# Shaping a minibinder for Rh08

How does a small protein hold a surface that is oily at one end and mixed at the other? This site on Rh08, from Macacine betaherpesvirus 3, combines a largely hydrophobic helix with strands and loops that offer polar side chains and backbone groups. A binder must cover nonpolar surface while compensating for any hydrogen bonds to water that it displaces.

Target sequence: MNAYHTLISCLCFFILYAYITESTRVVTLQYVYNVSIGENVTLSKPDNLSFQLHSWFCNNRASACNNPIMKLCEETAGNNKPNSYTRFQNNCHPPTFTCNTTGLYLYNVQETDPTTYTLTQRAGNGNITDRNTTYIIHFITSTTPPPVTKLHMQFIFNQLHKHKQLPTIAT

Starting binder, 70 residues in two helices and their flanking loops: PDDLDDDSEKSLRFEKRLVKFRKDFKEIMPRFMKVIKRFVKNGGKISDEDLKELIKIEKDQEKAVKDLLQ

A model of the two together, with the target as the first chain:
Amino acid sequence: MNAYHTLISCLCFFILYAYITESTRVVTLQYVYNVSIGENVTLSKPDNLSFQLHSWFCNNRASACNNPIMKLCEETAGNNKPNSYTRFQNNCHPPTFTCNTTGLYLYNVQETDPTTYTLTQRAGNGNITDRNTTYIIHFITSTTPPPVTKLHMQFIFNQLHKHKQLPTIAT
Amino acid sequence: PDDLDDDSEKSLRFEKRLVKFRKDFKEIMPRFMKVIKRFVKNGGKISDEDLKELIKIEKDQEKAVKDLLQ
């Protein structure tokens, strides 16, 4: 019975479509940044797709802060000036930041600052999928010089003439 | 961003295919619903004309799924 087999096959494709659609409601992305303490860091939006709403969040690392996640900025489509939140609870430790339509800008990042940032983007229609982007900051906190024997100091110190008395990079 | 991981790159490419997949099925749905409506109205019978349409619908569905999963 080709007609009934074909009908059932079409129905199975619609069941598959429903399953895929429910399983893929949000696209997730992740970036890792390796930074030195005191650097300025730019967390760029992944692309220029037209989302209706962009929201920036960060984790809270202060033990006395009751909010595990802090909202930093919100941008609505058609508005070139995102709303930055400037008021946080006293026992919370937000980063020093600004934001604009291109991304979130962090200034003088310290080891005590938030280390996980999230951009949520809502499409508002069916043309593109909602997106969550996670930005993980790893600190290059070690100023440990390369092991003296390992790098052989790269001969850098041997090739610098001592007449300039240049300080060693590694103590 | 400097270091998008491999899973994230795959997710971005998949997102593009997913948008098209949803559009394709939205366009196929009314064609299928017309056939189902006649199937019910005709007491579970499928005309030769509707069988030809079902075959075409199945081909369009298969192509949409294949394009998504490539």
């Amino acid at each position: 019975m080709n007609a009934y087999h074909t009908l059932i096959s079409c129905l199975c494709f619609f069941i598959l479509y429903a399953y895929i659609t429910e399983s893929t409601r949000v696209v997730t992305l992740q970036y890792v940044y390796n930074v030195s303490i005191g650097e300025n860091v730019t967390l760029s939006k992944p692309d220029n797709l037209s989302f209706q709403l962009h929201s920036w969040f960060c984790n809270n690392r202060a033990s006395a802060c009751n909010n595990p996640i802090m909202k930093l900025c919100e941008e609505t489509a058609g508005n070139n000036k995102p709303n930055s939140y400037t008021r946080f609870q006293n026992n919370c430790h937000p980063p020093t930041f600004t934001c604009n339509t291109t991304g979130l800008y962090l200034y003088n990042v310290q080891e005590t600052d938030p280390t996980t940032y999230t951009l949520t983007q809502r499409a508002g229609n069916g043309n593109i999928t909602d997106r969550n982007t996670t930005y993980i900051i790893h600190f290059i906190t070690s100023t440990t010089p390369p092991p003296v024997t390992k790098l052989h100091m790269q001969f850098i110190f041997n090739q610098l003439h001592k007449h300039k008395q240049l300080p060693t990079i590694a103590t | 961003p400097d270091d998008l991981d491999d899973d994230s790159e795959k997710s971005l490419r998949f997102e593009k295919r997913l948008v098209k997949f949803r559009k394709d099925f939205k366009e196929i749905m009314p064609r299928f619903m017309k056939v189902i409506k006649r199937f019910v109205k005709n007491g579970g019978k499928i005309s030769d004309e509707d069988l030809k349409e079902l075959i075409k619908i199945e081909k369009d569905q298969e192509k949409a799924v294949k394009d998504l999963l490539q």

All structures and effects on binding here are computed, not measured. Each step alters the running best, initially the starting binder, and is compared with it. Residues belong to the binder unless assigned to the target.

## Asp2Ser/Glu15Gln/Gln61Leu

What follows from removing two charges and an amide? The step is predicted to be neutral and is not kept. Gln15 gives up the salt bridge to target Arg131. Leu61 loses a hydrogen bond to the backbone of target Cys10 but adds packing on target Phe14, so gains and losses may cancel.

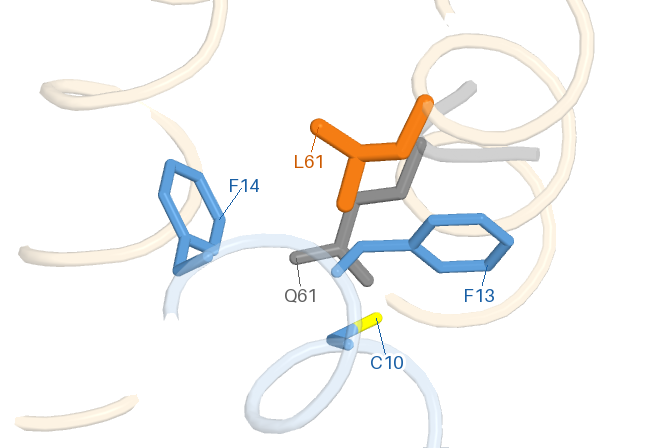
Gln61Leu beside target Cys10, Phe13 and Phe14, with the old side chain gray, the new one orange and target residues blue. Dashes in these pictures mark polar contacts in a single prediction; the description keeps to bonds found in a majority of the models.

## Leu4Lys/Phe32Gln/Val65Ala

How do polar or smaller replacements for three hydrophobes fare? They bring a large predicted loss, with no reliable binding arrangement. In the running best, Leu4 rests on target Tyr31, Phe32 on target Leu7, Cys10, Leu11 and Phe14, and Val65 on target Phe13 and Leu16. Stripping that nonpolar cover is the likely cause.

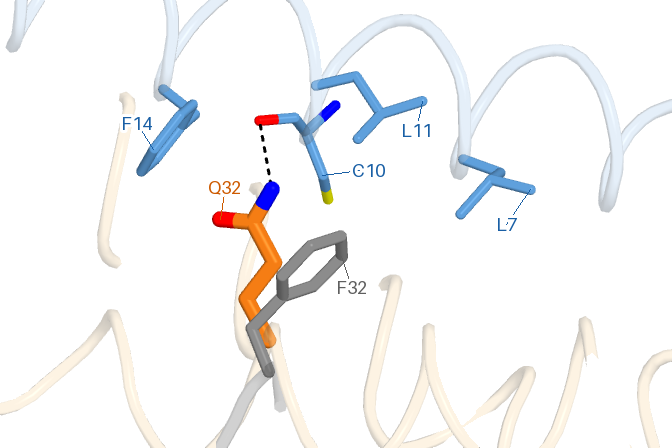
Phe32Gln with target Leu7, Cys10, Leu11 and Phe14.

## Asp6Pro/Lys26Asp/Glu62Ala

What does rearranging these charges do? The computed effect is neutral, and the running best stands. Pro6 stays clear of the target, Asp26 hydrogen-bonds to target Tyr17, and Ala62 still meets target Phe13, suggesting that the glutamate's charge is dispensable.

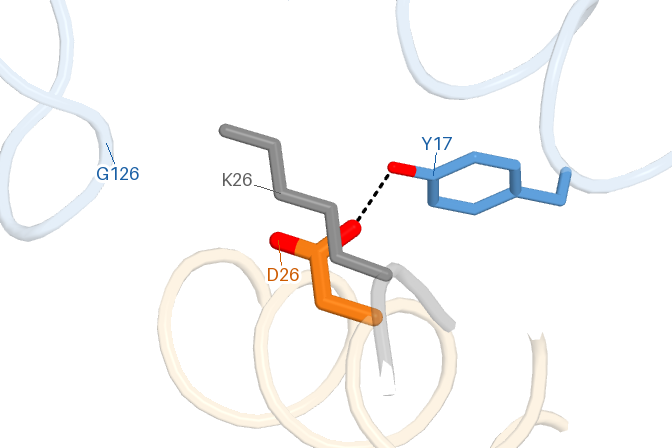
Lys26Asp near target Tyr17 and Gly126.

## Glu15Gln/Lys26Asp/Leu51Phe

What happens when two charge changes accompany a new ring? The variant scores level with the running best and is set aside. Gln15 trades its salt bridge for hydrogen bonds to target Thr129 and Arg131. Phe51, in the second helix, reaches target Asn2 as well as Ala3, while Arg22 loses its bond to target Thr129.

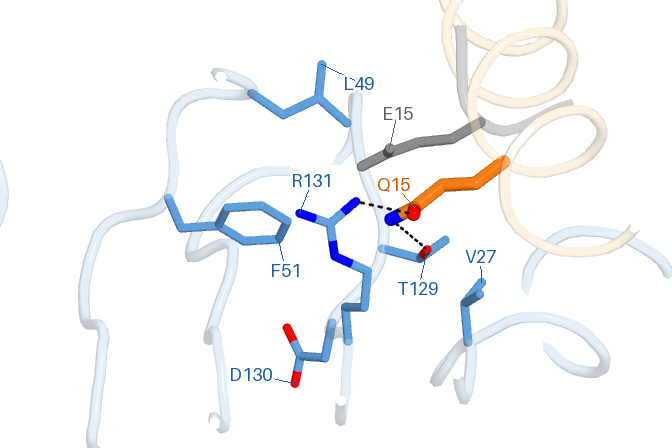
Glu15Gln among target Val27, Thr129 and Arg131.

## Ser11Ala/Arg22His/Gln61Leu

How does histidine fare alongside two less polar residues? Little difference is predicted, so nothing carries forward. Arg22 hydrogen-bonds to target Thr24 and Thr129, whereas His22 bonds to target Tyr17 and lies against it and Thr21, apparently a fair exchange. Leu61 again adds target Phe14, and Ala11 stays peripheral.

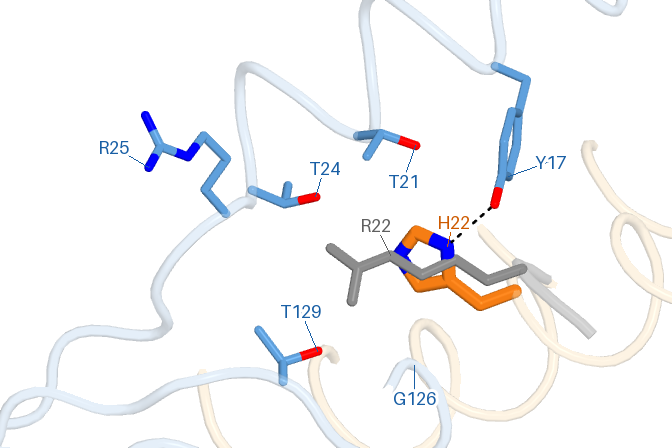
Arg22His near target Tyr17, Thr21, Thr24 and Thr129.

## Asp2Lys/Ser8Phe/Phe21Tyr/Gln61Val

What comes of changing charge, bulk and polarity together? The combination is computed to be strongly unfavorable and yields no dependable complex. Phenylalanine cannot reproduce Ser8's side-chain hydrogen bonding beside target Gln30, nor valine Gln61's bond to target Cys10. Leucine is tolerated at 61, however, so losing that bond seems insufficient to explain the result.

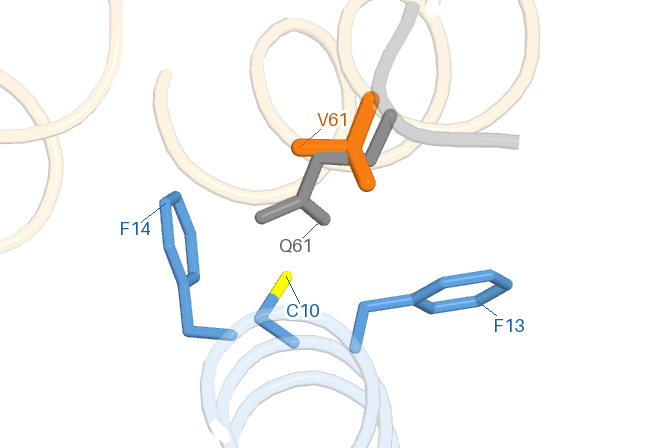
Gln61Val with target Cys10, Phe13 and Phe14.

## Asp3Ser/Leu4Ile/Val65Leu

What about reshaping both ends of the binder? This is predicted to be beneficial and becomes the running best. In the N-terminal loop, Ser3 pairs backbone to backbone with target Val32, while Ile4 keeps the contact with target Tyr31. Leu65 offers a longer side chain to target Phe13 and Leu16. Either end could supply the gain.

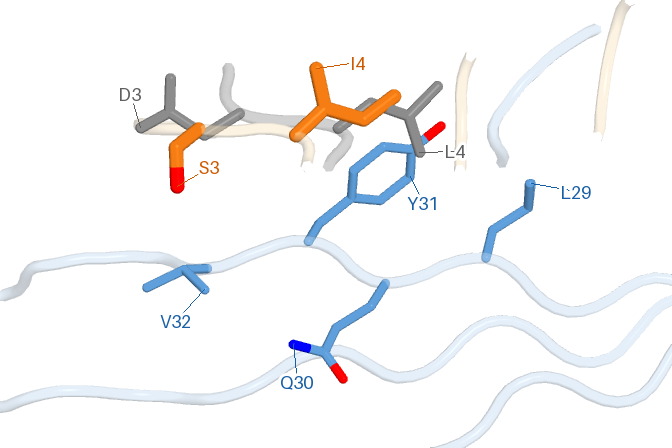
Asp3Ser/Leu4Ile beside target Gln30, Tyr31 and Val32.

## Asp2Ser/Glu15Gln/Arg22His

How do three changes from earlier steps behave together here? They give a predicted gain and are carried forward. Gln15 loses the salt bridge but hydrogen-bonds to target Arg131 and Thr129, including the threonine's backbone, and reaches target Leu49. His22 settles against target Tyr17 and Thr21, while Ser2 surrenders bonds to target Val32 and Asn34. Each change appeared in a neutral step, so context seems to matter.

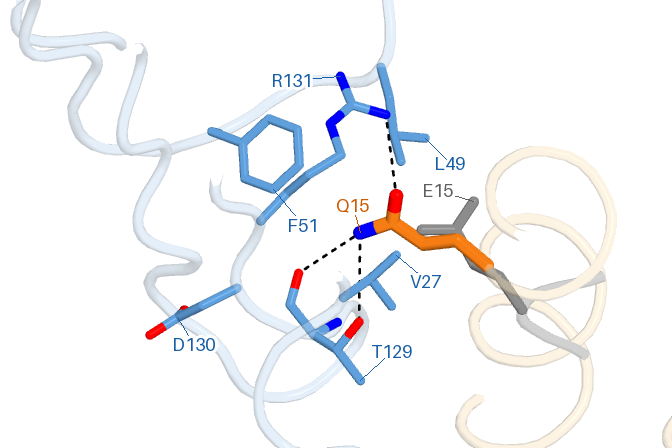
Glu15Gln with target Val27, Leu49, Thr129 and Arg131.

## Val19Ile/Lys26Asp/Lys45Pro/Leu51Phe

What results from replacing two lysines and enlarging two hydrophobes? The variant scores above the running best and replaces it. Ile19 keeps target Leu49 and Ile128 as partners, and Phe51 extends to target Asn2. Asp26 loses a hydrogen bond to target Asn127, while Pro45 may stiffen the connecting loop. The contacts do not single out a cause.

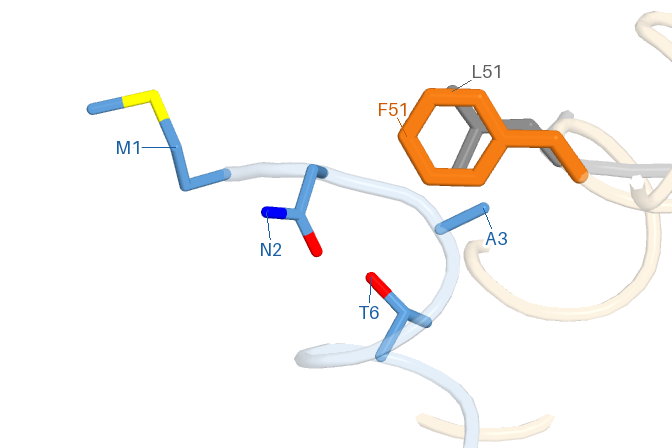
Leu51Phe by target Met1, Asn2, Ala3 and Thr6.

## Phe21Tyr/His22Arg/Phe25Gln/Met29Ala

What if the middle of the first helix becomes more polar? The step is predicted to be deleterious and is dropped. Tyr21 keeps its partners, and Arg22 returns to target Thr24 and Thr129. Gln25 loses target Phe14, which Ala29 meets with only a methyl group. Thinner cover of that ring plausibly contributes.

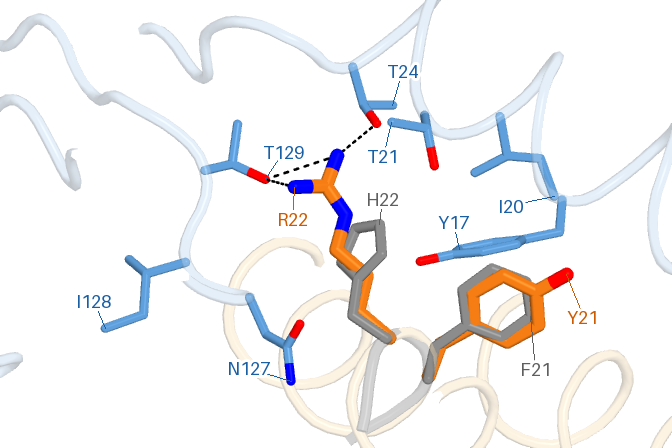
Phe21Tyr/His22Arg near target Tyr17, Ile20, Thr24 and Thr129.

## Leu12Met/Phe32Ile/Leu54Phe

How does swapping among hydrophobic shapes turn out? It is computed to be unfavorable. Ile32 no longer reaches target Leu7 and Cys10, though Phe54 touches both. The binder shifts, with Met12 leaving target Leu29 and Ser8 losing its bond to target Gln30. Hydrophobicity alone seems not to preserve the fit.

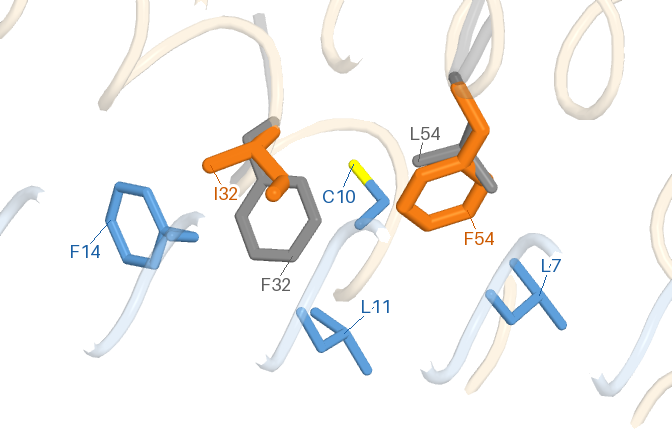
Phe32Ile/Leu54Phe with target Leu7, Cys10, Leu11 and Phe14, the old binder overlaid on the new pose.

## Phe14Tyr/Leu18Tyr/Phe32Ile/Ile57Gln

What do two tyrosines, an isoleucine and a glutamine bring? The predicted loss is large. Tyr14 leaves target Thr24, Ile32 loses target Leu7 and Leu11, and Gln57 only grazes target Cys10. Tyr18 adds target Ile128, but that apparently cannot offset the reduced packing elsewhere.

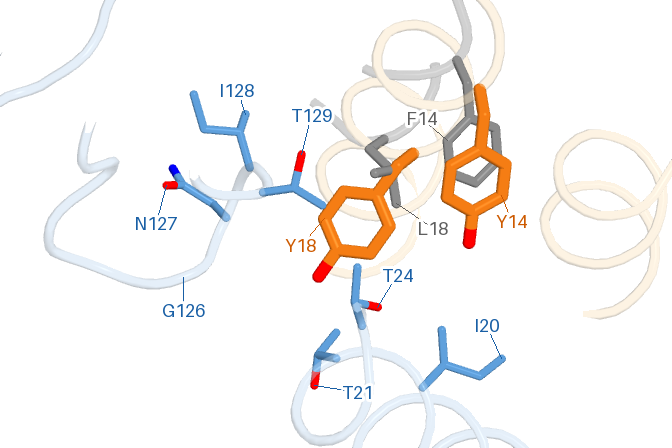
Phe14Tyr/Leu18Tyr near target Thr24, Ile128 and Thr129.

## Leu12Glu/Lys23Glu/Glu62Gln

What is the effect of a more acidic first helix, with an amide in the second? The variant scores far below the running best. Glu12 hydrogen-bonds to target Tyr31 but puts a charge against target Leu29 and near target Asp47, where repulsion is likely. Gln15 also loses its bond to target Arg131. Glu23 makes no lasting contact, and Gln62 retains target Phe13.

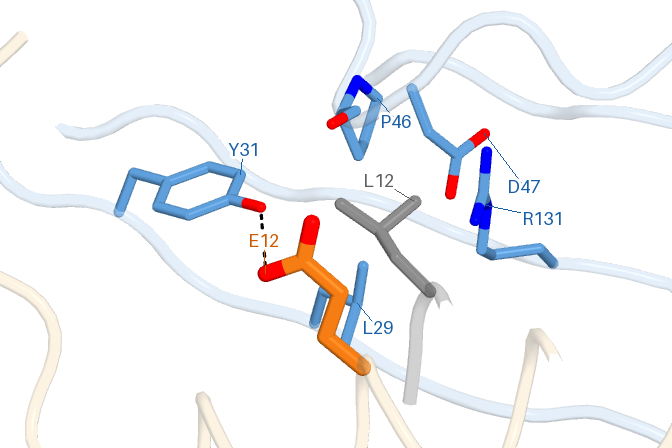
Leu12Glu among target Leu29, Tyr31 and Asp47.

## Phe32Ile/Ile36Val/Phe39Leu/Ile46Leu

How do four nonpolar swaps around the helical turn fare? They are predicted to be strongly deleterious. Ile32 keeps only target Phe14, Val36 stays marginal, and both Leu39 and Leu46 lose target Tyr4. The binder shifts, probably because these side chains no longer cradle the start of the target helix.

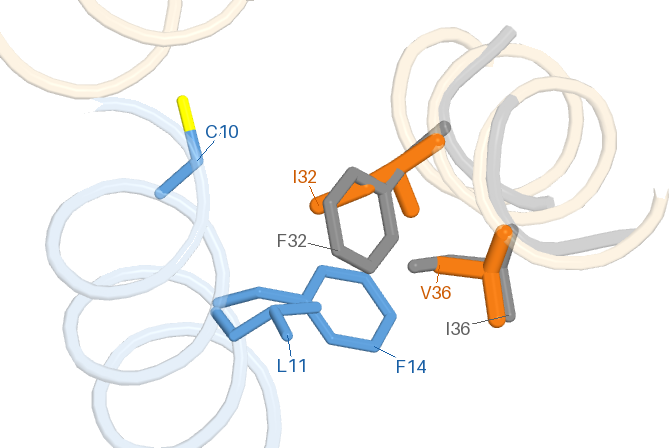
Phe32Ile/Ile36Val by target Cys10, Leu11 and Phe14, the old binder overlaid on the new pose.

## Ser11Gly/Phe14Met/Ile57Asp/Gln61Ile

What happens with changes spread across both helices? The result is a predicted loss. Met14 leaves target Thr24, and neither Asp57 nor Ile61 packs against target Cys10, although Ile61 covers target Phe13 and Phe14. Aspartate is a poor match for this oily patch, and Gly11 may loosen the first helix.

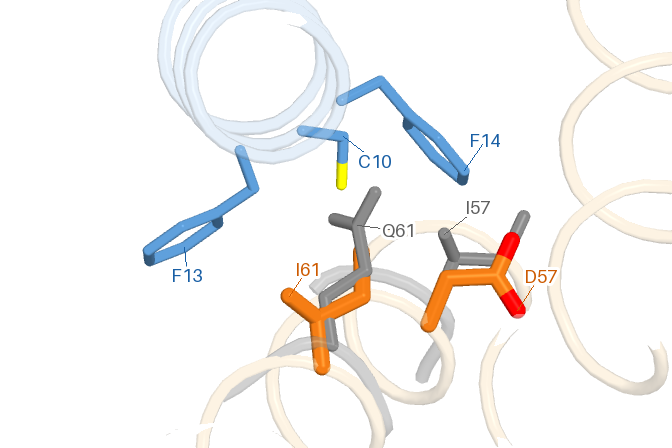
Ile57Asp/Gln61Ile with target Cys10, Phe13 and Phe14.

## Ile4Leu/His22Asn/Asp26Asn/Phe51His

How does revising four previously adopted residues work out? The variant scores below the running best. Asn22 abandons target Tyr17 and Thr21 for target Ile128, losing a hydrogen bond. Leu4 and His51 keep their partners, and Asn26 stays peripheral. Position 22 shows the clearest difference, though its effect is not isolated.

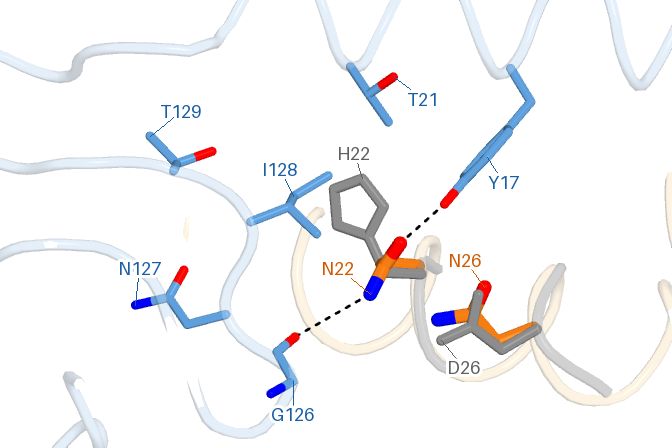
His22Asn/Asp26Asn near target Tyr17, Thr21 and Ile128.

## Phe32Arg/Leu65Ala/Leu68Val

What does an arginine do alongside two shortened side chains? The step is computed to be highly unfavorable, leaving no trustworthy binding geometry. Arg32 would put a charge on the hydrophobic patch that Phe32 covers. Ala65 and Val68 would offer less surface to target Phe13, Leu16 and Ile20.

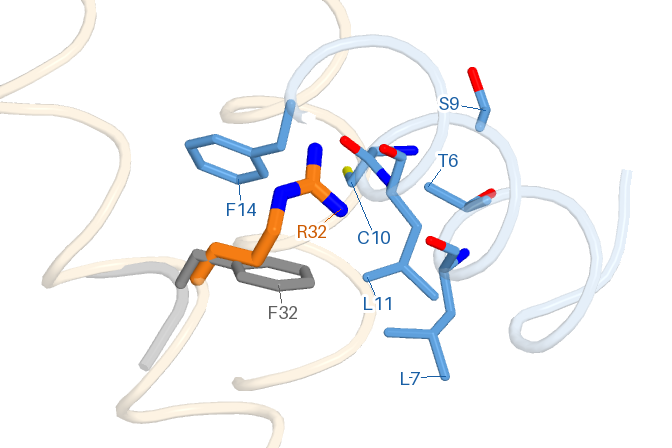
Phe32Arg by target Leu7, Cys10, Leu11 and Phe14, the variant overlaid on the earlier pose.

## Leu12Met/Lys16Glu/Ile46Leu/Phe51Tyr

What about three conservative swaps and a charge reversal? A large loss is predicted. Leu46 releases target Tyr4 and Leu7, while Tyr51 keeps its partners. The binder shifts, moving Met12 from target Leu29 to target Phe57 and Ile69, and Gln15 off target Val27. Glu16 makes no lasting contact, but replaces a lysine near target Asp47 and might be repelled.

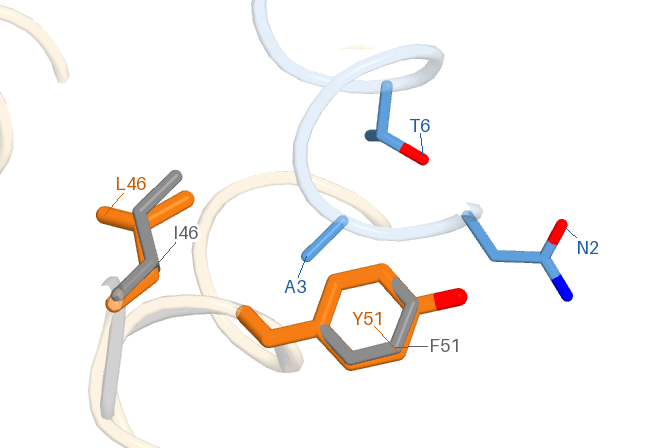
Ile46Leu/Phe51Tyr near target Asn2, Ala3 and Thr6, the old binder overlaid on the new pose.

## What the target wants

The overall best carries Asp2Ser/Asp3Ser/Leu4Ile/Glu15Gln/Val19Ile/Arg22His/Lys26Asp/Lys45Pro/Leu51Phe/Val65Leu. It scores far above the start, with a confidently modelled interface.

Final sequence: PSSIDDDSEKSLRFQKRLIKFHKDFDEIMPRFMKVIKRFVKNGGPISDEDFKELIKIEKDQEKALKDLLQ

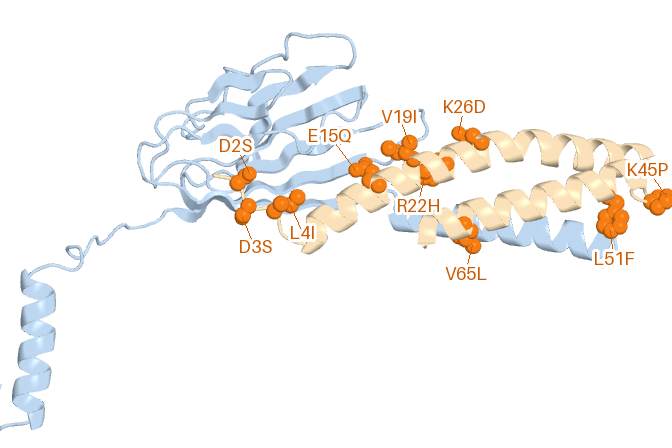
The final complex, with the target pale blue, the binder pale orange and side chains that differ from the start as orange spheres.

The predictions favor continuous nonpolar cover of the target helix. Phe39, Ile46 and Phe51 surround its start, and Phe32 spans target Leu7, Cys10, Leu11 and Phe14. Phe21, Phe25, Met29, Leu54, Ile57, Leu65 and Leu68 complete the lining, with Phe14 and Leu18 against target Thr24. Every variant lacking Phe32 scores lower, although each also carries other changes.

Along the target's strands and loops, the predictions favor hydrophobes at 4, 12 and 19, interspersed with hydrogen-bonding groups: the backbone of residue 3 for target Val32, Ser8 for target Gln30, and Gln15 for target Thr129 and Arg131. His22 both packs and bonds at target Tyr17. Positions 26 and 62 appear more forgiving.

The computed results argue against shrinking the helix-facing hydrophobes, making 32 or 57 polar, and placing acid near target Asp47. Even Leu12Met and Ile46Leu occur only in shifted, lower-scoring complexes, suggesting that side-chain shape matters along with hydrophobicity.